Biochemist: The target is the anti-sigma factor antagonist from Actinoplanes.

Target sequence: MTDYFAIVPGPVEAAPDGQTTIRVRLAGSLDLGTGGELREALRRVVGEGGADRIVVDLARVNFIDSEAISALIAGYHAAEDAGVTFRLTGPAGIVQRVLTVVGLTDLID

Starting binder: MKKKFDVFAELFSGELAKVVDELFRQAYEENFTLEQFKDALRALLERIIENEPNFSERGKEVARRFLELQKQ

Predicted starting complex, target first:
């Protein structure tokens, strides 16, 4: 059985006030150790700089486990340490309920 | 906010993570409502605090703090 997932950082987008955003699109099932890959991808996006705001787009995610949640929290911490705003967007269905139960609703746009 | 997310990080990466992840699998499989999920997680963590000698005092403290953050 093959689990598919994707982590796709988008382009840097500038707002009229000069603030920049990078949207990191996730897709598929975030399980089976994909949390480590997610953690590293978010660390890289934060560490490379060039964005005032990082938005992790969960619209195509149908499953998220504890390791993936831990990776999102690590991304938040790294962003906060760097002065970068970190937000989640687009969770639906059971994924949204999981994020609500674990207390991450404050990060959801 | 940093303090509450430290508790969440420890819950999902520490000794409790596997039992919580098993609950997540059940929630996905049975398509728990929000209330079912909240109740099941609360019951799991309360059982760990009260009845499970195999968890460390740190793990039980993480569980207690998580439950306090969920209260209204």
């Amino acid at each position: 059985m093959t689990d598919y997932f994707a982590i796709v950082p988008g382009p840097v987008e500038a707002a009229p006030d000069g603030q920049t955003t990078i949207r990191v699109r996730l897709a598929g099932s975030l399980d089976l150790g994909t949390g480590g890959e997610l953690r590293e991808a978010l660390r890289r996006v934060v560490g490379e700089g060039g964005a005032d705001r990082i938005v992790v787009d969960l619209a195509r995610v149908n499953f998220i486990d504890s390791e993936a949640i831990s990776a999102l929290i690590a991304g938040y911490h790294a962003a906060e340490d760097a002065g970068v705003t970190f937000r989640l967007t687009g969770p639906a269905g059971i994924v949204q309920r999981v994020l609500t139960v674990v207390g991450l609703t404050d990060l959801i746009d | 906010m940093k303090k509450k997310f430290d508790v969440f990080a420890e819950l999902f990466s520490g000794e409790l993570a596997k039992v919580v992840d098993e609950l997540f699998r059940q929630a996905y499989e049975e398509n728990f409502t929000l209330e079912q999920f909240k109740d099941a997680l609360r019951a799991l963590l309360e059982r760990i605090i009260e009845n499970e000698p195999n968890f460390s005092e740190r793990g039980k403290e993480v569980a207690r703090r998580f439950l306090e953050l969920q209260k209204q």

Structural biologist: All structures and outcomes here are computed rather than measured, with each verdict on binding drawn from a predicted interface.

Biochemist: The first design mutates the binder with K2R/F12L/K38R. On the target, K2 pairs with D81, F12 packs against S66, I69 and V102, and K38 grazes V101. What happens?

Structural biologist: The combination is predicted to stabilize the complex and becomes the parent sequence. R2 lies against the target's H77 and forms salt bridges with both E80 and D81. L12 keeps the old packing and adds a backbone hydrogen bond to S66, while R38 stays peripheral. Arginine's reach may help, but no mutation is tested alone.

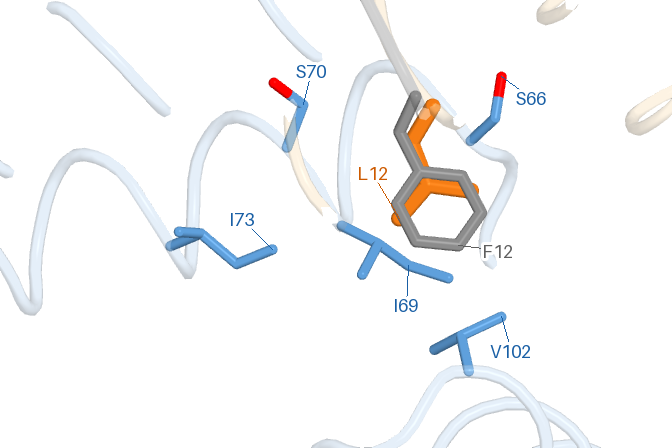
F12L beside target S66, I69 and V102, with the old side chain gray, the new one orange and target residues blue. These views use one predicted model apiece and draw its polar contacts as dashes; only those that persist from model to model count as bonds in the text.

Biochemist: What about F5I/A9M/F66Y? Binder F5 rests on target Y76 and L107, A9 on I73, and F66 on V102.

Structural biologist: The modelled interaction gets weaker. I5 shifts to target I73 and L104, M9 reaches S70, and Y66 trades its packing for a hydrogen bond to V101's backbone. The binder's K4 also loses its salt bridge to D106. Disturbed hydrophobic packing is a plausible cause.

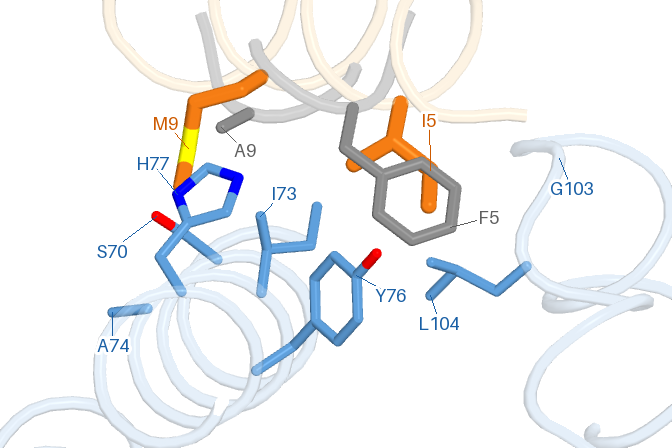
F5I/A9M near target S70, I73, Y76 and L104.

Biochemist: Next is F5W/F37Y/R38L. Besides the F5 contacts, this involves F37, in helix 3, which covers target I94, R97, V98 and V101, and R38, which skims T100 and V101.

Structural biologist: It is strongly disfavored by the calculation. W5 touches more of the target and L38 packs on V101, but the binder's R2 loses both salt bridges. Y37 keeps the same neighbors, possibly burying a hydroxyl among nonpolar groups.

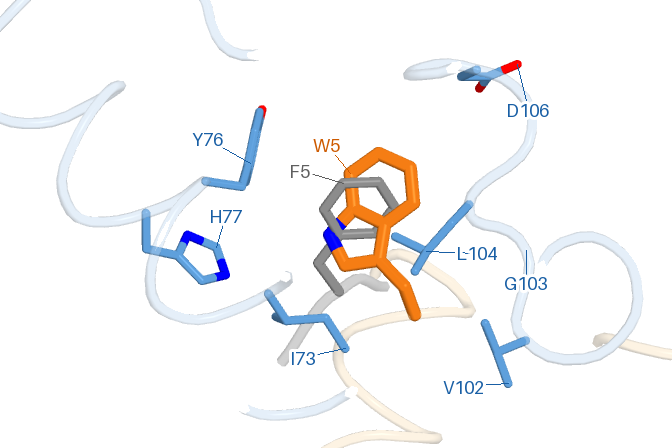
F5W among target I73, Y76, V102 and L104.

Biochemist: And D6E/F24W/R38Y? D6 hydrogen-bonds to target H77, F24 in helix 2 spans D65, S66, I69, V98 and V102, and R38 makes only glancing contact.

Structural biologist: That is predicted to destabilize the complex considerably. E6 loses the hydrogen bond, and W24 leaves target S66 and I69, although Y38 bonds to T100's backbone. The binder's Y28 also lets go of I64 and V98, so tryptophan may be crowding this patch.

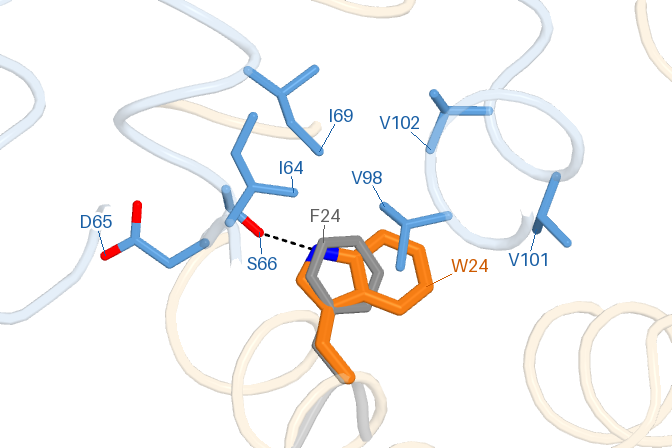
F24W near target D65, I69, V98 and V102.

Biochemist: How does R2Y do alone, replacing the arginine that meets target H77, E80 and D81?

Structural biologist: The modelled interaction weakens. Y2 finds no stable partner, and contacts shift along helix 1. An uncharged ring cannot form salt bridges, which probably explains the loss.

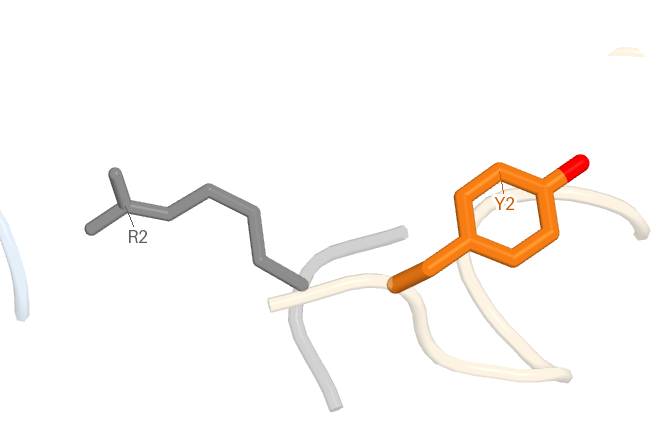
R2Y, with the old binder laid onto the new pose and no target residue close enough to draw.

Biochemist: Now R2L/F8K/N31P. The same arginine goes, along with F8, which lies on target V102 and G103, and N31, which hydrogen-bonds to R97.

Structural biologist: The prediction hardly changes, so the parent sequence stays. L2 makes no lasting contact, but the binder's K3 takes over target H77 and D81, perhaps compensating. K8 keeps the packing and bonds to G103's backbone, while P31 only brushes R97.

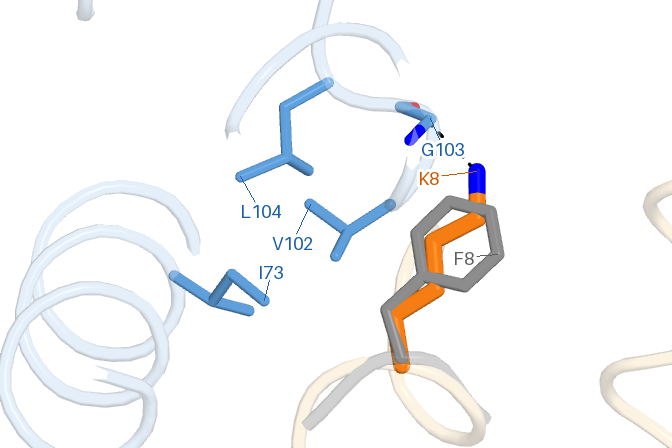
F8K beside target V102 and G103.

Biochemist: What of A17V/A27V/F66V? The alanines just reach target S66 and I94, respectively, and F66 sits against V102.

Structural biologist: The calculation disfavors it. V17 and V27 remain marginal, V66 loses contact, and the binder's L12 slips off target V102. Valine may be too short to bridge from helix 4.

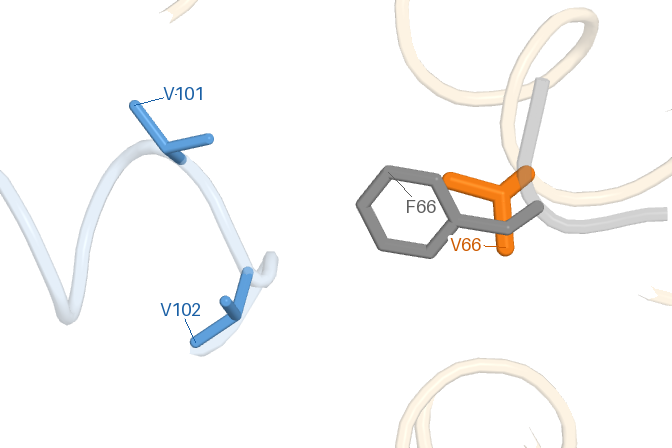
F66V near target V101 and V102.

Biochemist: Then F37L, removing the ring that covers target I94, R97, V98 and V101?

Structural biologist: This mutation is predicted to stabilize the complex, and it joins the parent sequence. L37 keeps all those partners except I94, and the binder's R38 now packs on V101. A smaller hydrophobic side chain may let helix 3 settle more comfortably.

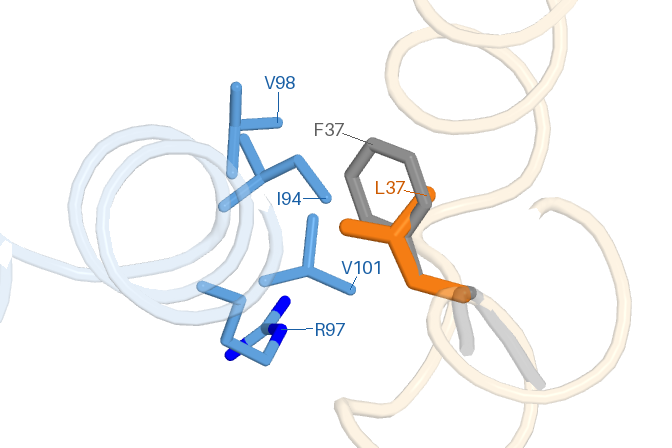
F37L facing target I94, R97, V98 and V101.

Biochemist: Take F8Q/L12F/L41F. F8 touches target V102 and G103, L12 meets S66, I69 and V102, and L41 contacts V101.

Structural biologist: The result is about level with the parent sequence. Q8 hydrogen-bonds to target V102's backbone, and both new phenylalanines keep the existing packing, though F12 lacks the backbone bond to S66. These sites seem fairly accommodating.

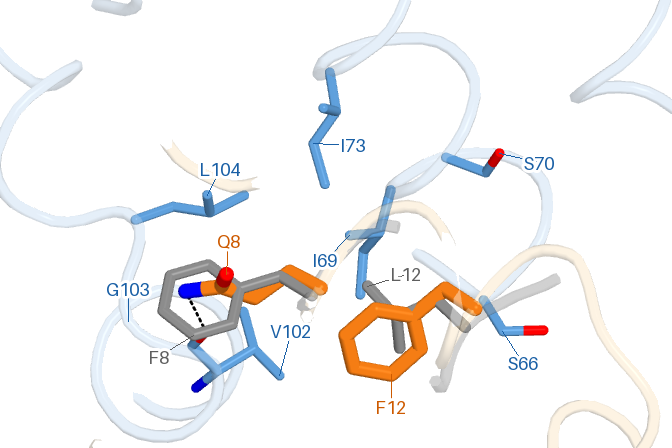
L12F/F8Q near target S66, I69, V102 and G103.

Biochemist: How about F8W/F24N/L37Y? All three old residues touch the target's valines: F8 at V102, F24 at V98 and V102, and L37 at V98 and V101.

Structural biologist: The modelled interaction gets much weaker. N24 abandons both valines for target F63, W8 loses G103, and Y37 loses R97. Polar groups at 24 and 37 probably suit this greasy surface poorly, though their effects cannot be separated.

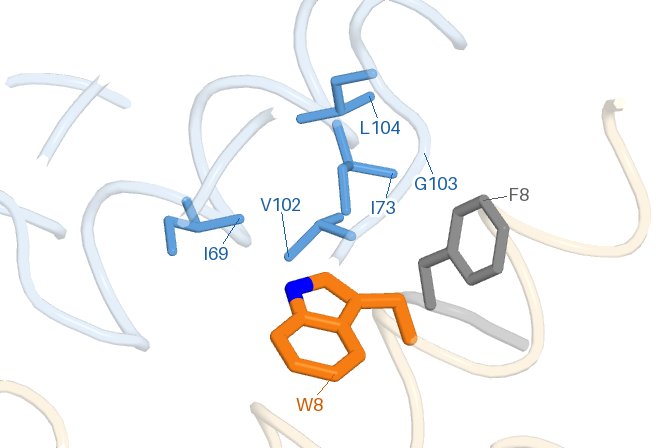
F8W near target V102 and G103.

Biochemist: Next comes F5L/F8L/D21N. F5 now contacts target I73, Y76, L104 and L107, and F8 contacts V102 and G103. D21 hydrogen-bonds to S66, close to the similarly charged D65.

Structural biologist: The calculation has no real preference. L5 moves to target Y76 and H77, while L8 takes up I73 and L104. N21 keeps the hydrogen bonds without the charge, but the binder's K4 loses D106. Gains and losses may cancel.

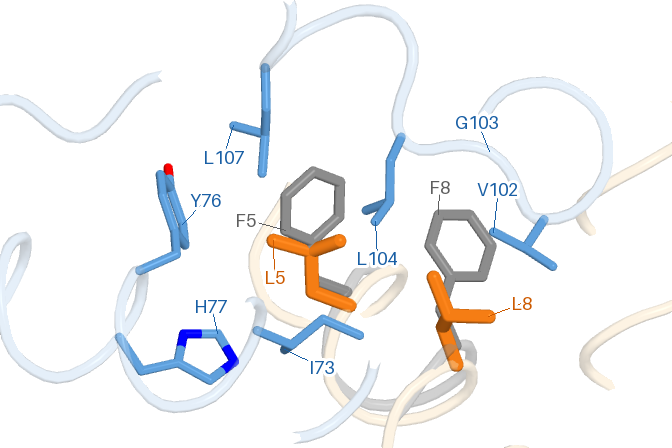
F5L/F8L among target I73, Y76, H77, V102 and L104.

Biochemist: Does A27G matter, where alanine only grazes target I94?

Structural biologist: Predicted stability is essentially unchanged. Glycine is just as peripheral, so the methyl group apparently contributes little.

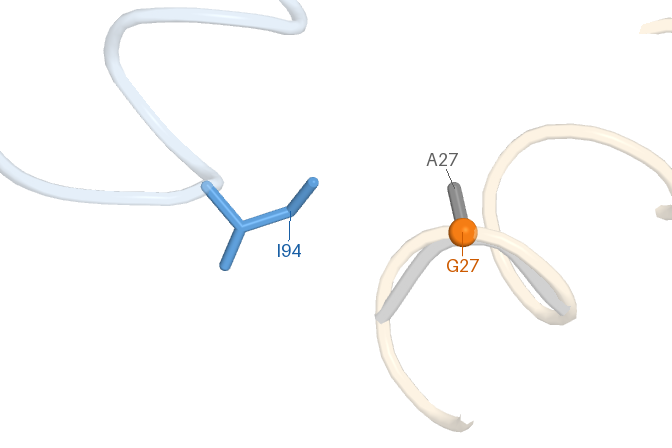
A27G near target I94.

Biochemist: And K4R, at the lysine paired with target D106?

Structural biologist: It makes little difference to the modelled interaction. Arginine carries the same charge and preserves the salt bridge.

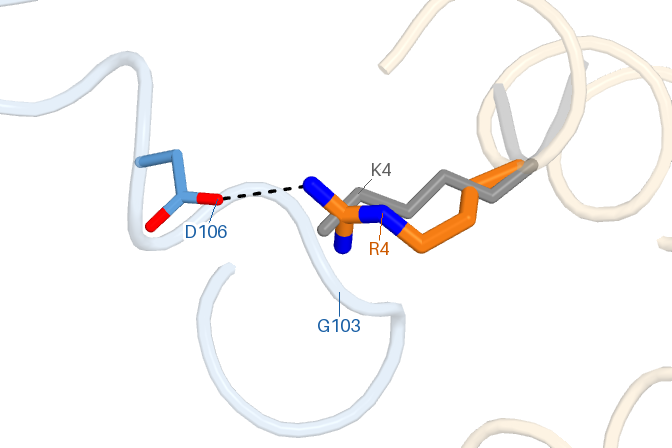
K4R near target G103 and D106.

Biochemist: What does F8L do by itself, replacing the ring on target V102 and G103?

Structural biologist: It is neither favored nor disfavored. L8 reaches target I73, V102 and L104, while the binder's L12 loses V102, so packing seems merely redistributed.

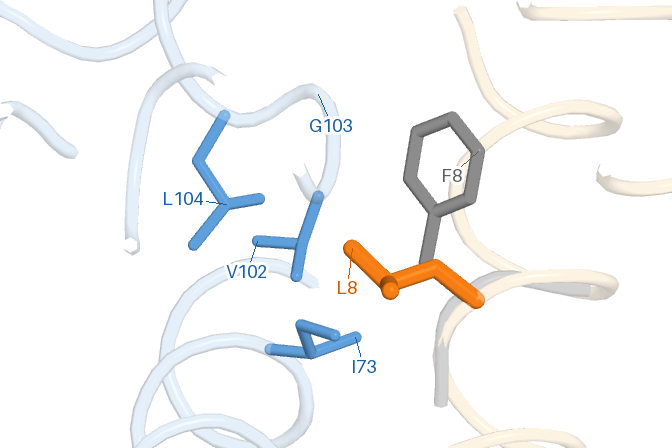
F8L beside target I73, V102 and L104.

Biochemist: Consider K4E/T33I/F66M. K4 pairs with target D106, T33 brushes R97, and F66 packs against V102.

Structural biologist: The prediction stays about the same, and the parent sequence is kept. E4 loses the salt bridge, suggesting it is dispensable. I33 remains marginal, and the long, nonpolar M66 still reaches target V102.

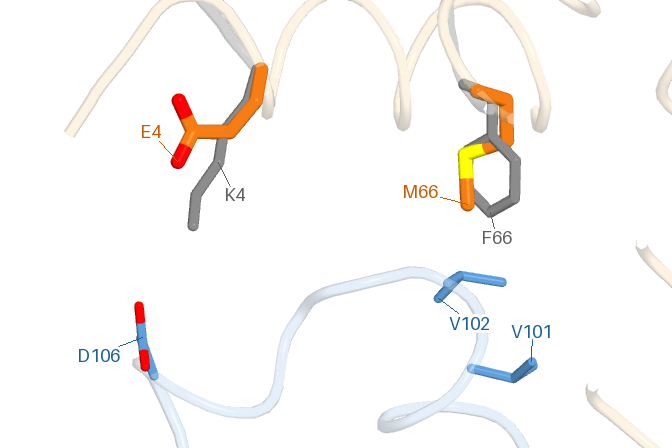
F66M/K4E near target V101, V102 and D106.

Biochemist: What about D21S/Y28A/L34T? D21 bonds to target S66 near D65. Y28 packs against F63, I94 and V98 and bonds to I64's backbone, while L34 lies on R97 and T100.

Structural biologist: This design is favored by the calculation and becomes the parent sequence. S21 keeps the hydrogen bonds without repelling target D65, A28 retains F63 and I94, and T34 keeps both partners. The binder's A17 and V20 now engage S66, and F24 reaches F63. Smaller side chains may let helix 2 approach more closely. Charge relief could contribute, but the design containing D21N shows no gain.

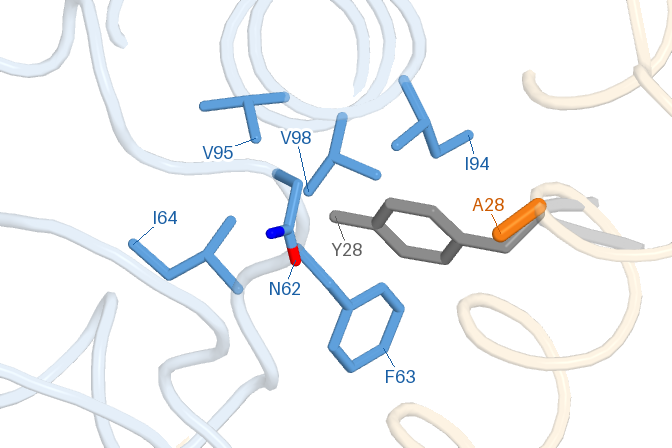
Y28A near target F63, I64, I94 and V98.

Biochemist: Which design is best overall?

Structural biologist: That last one, which carries K2R/F12L/D21S/Y28A/L34T/F37L/K38R and is predicted to form a far more stable complex than the starting binder.

Final binder: MRKKFDVFAELLSGELAKVVSELFRQAAEENFTTEQLRDALRALLERIIENEPNFSERGKEVARRFLELQKQ

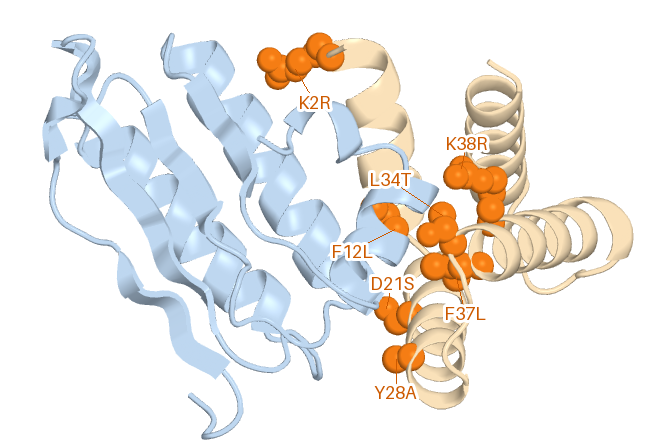
The whole final complex, with the target pale blue, the binder pale orange and side chains that differ from the start as orange spheres.

Biochemist: So what does this target want from a binder?

Structural biologist: The predictions favor well-fitted hydrophobic side chains over the target's I69, V98, V101 and V102. In the binder, that means phenylalanine at 24, leucine at 37, leucine or phenylalanine at 12 and 41, and phenylalanine or methionine at 66. F5 and A9 cover the neighboring patch around target I73, Y76 and L104.

At the edges, they favor a positive residue that reaches target D81, such as R2, and a hydrogen-bonding residue at binder position 21 for S66. Small residues at 21, 28 and 34 do well as a group, while 4, 8 and 27 tolerate several choices.

They disfavor leaving target D81 unpaired, along with designs carrying tryptophan at binder position 5 or 8, tryptophan or asparagine at 24, tyrosine at 37, or tyrosine or valine at 66. Those substitutions all come in combinations, so the blame for each is uncertain.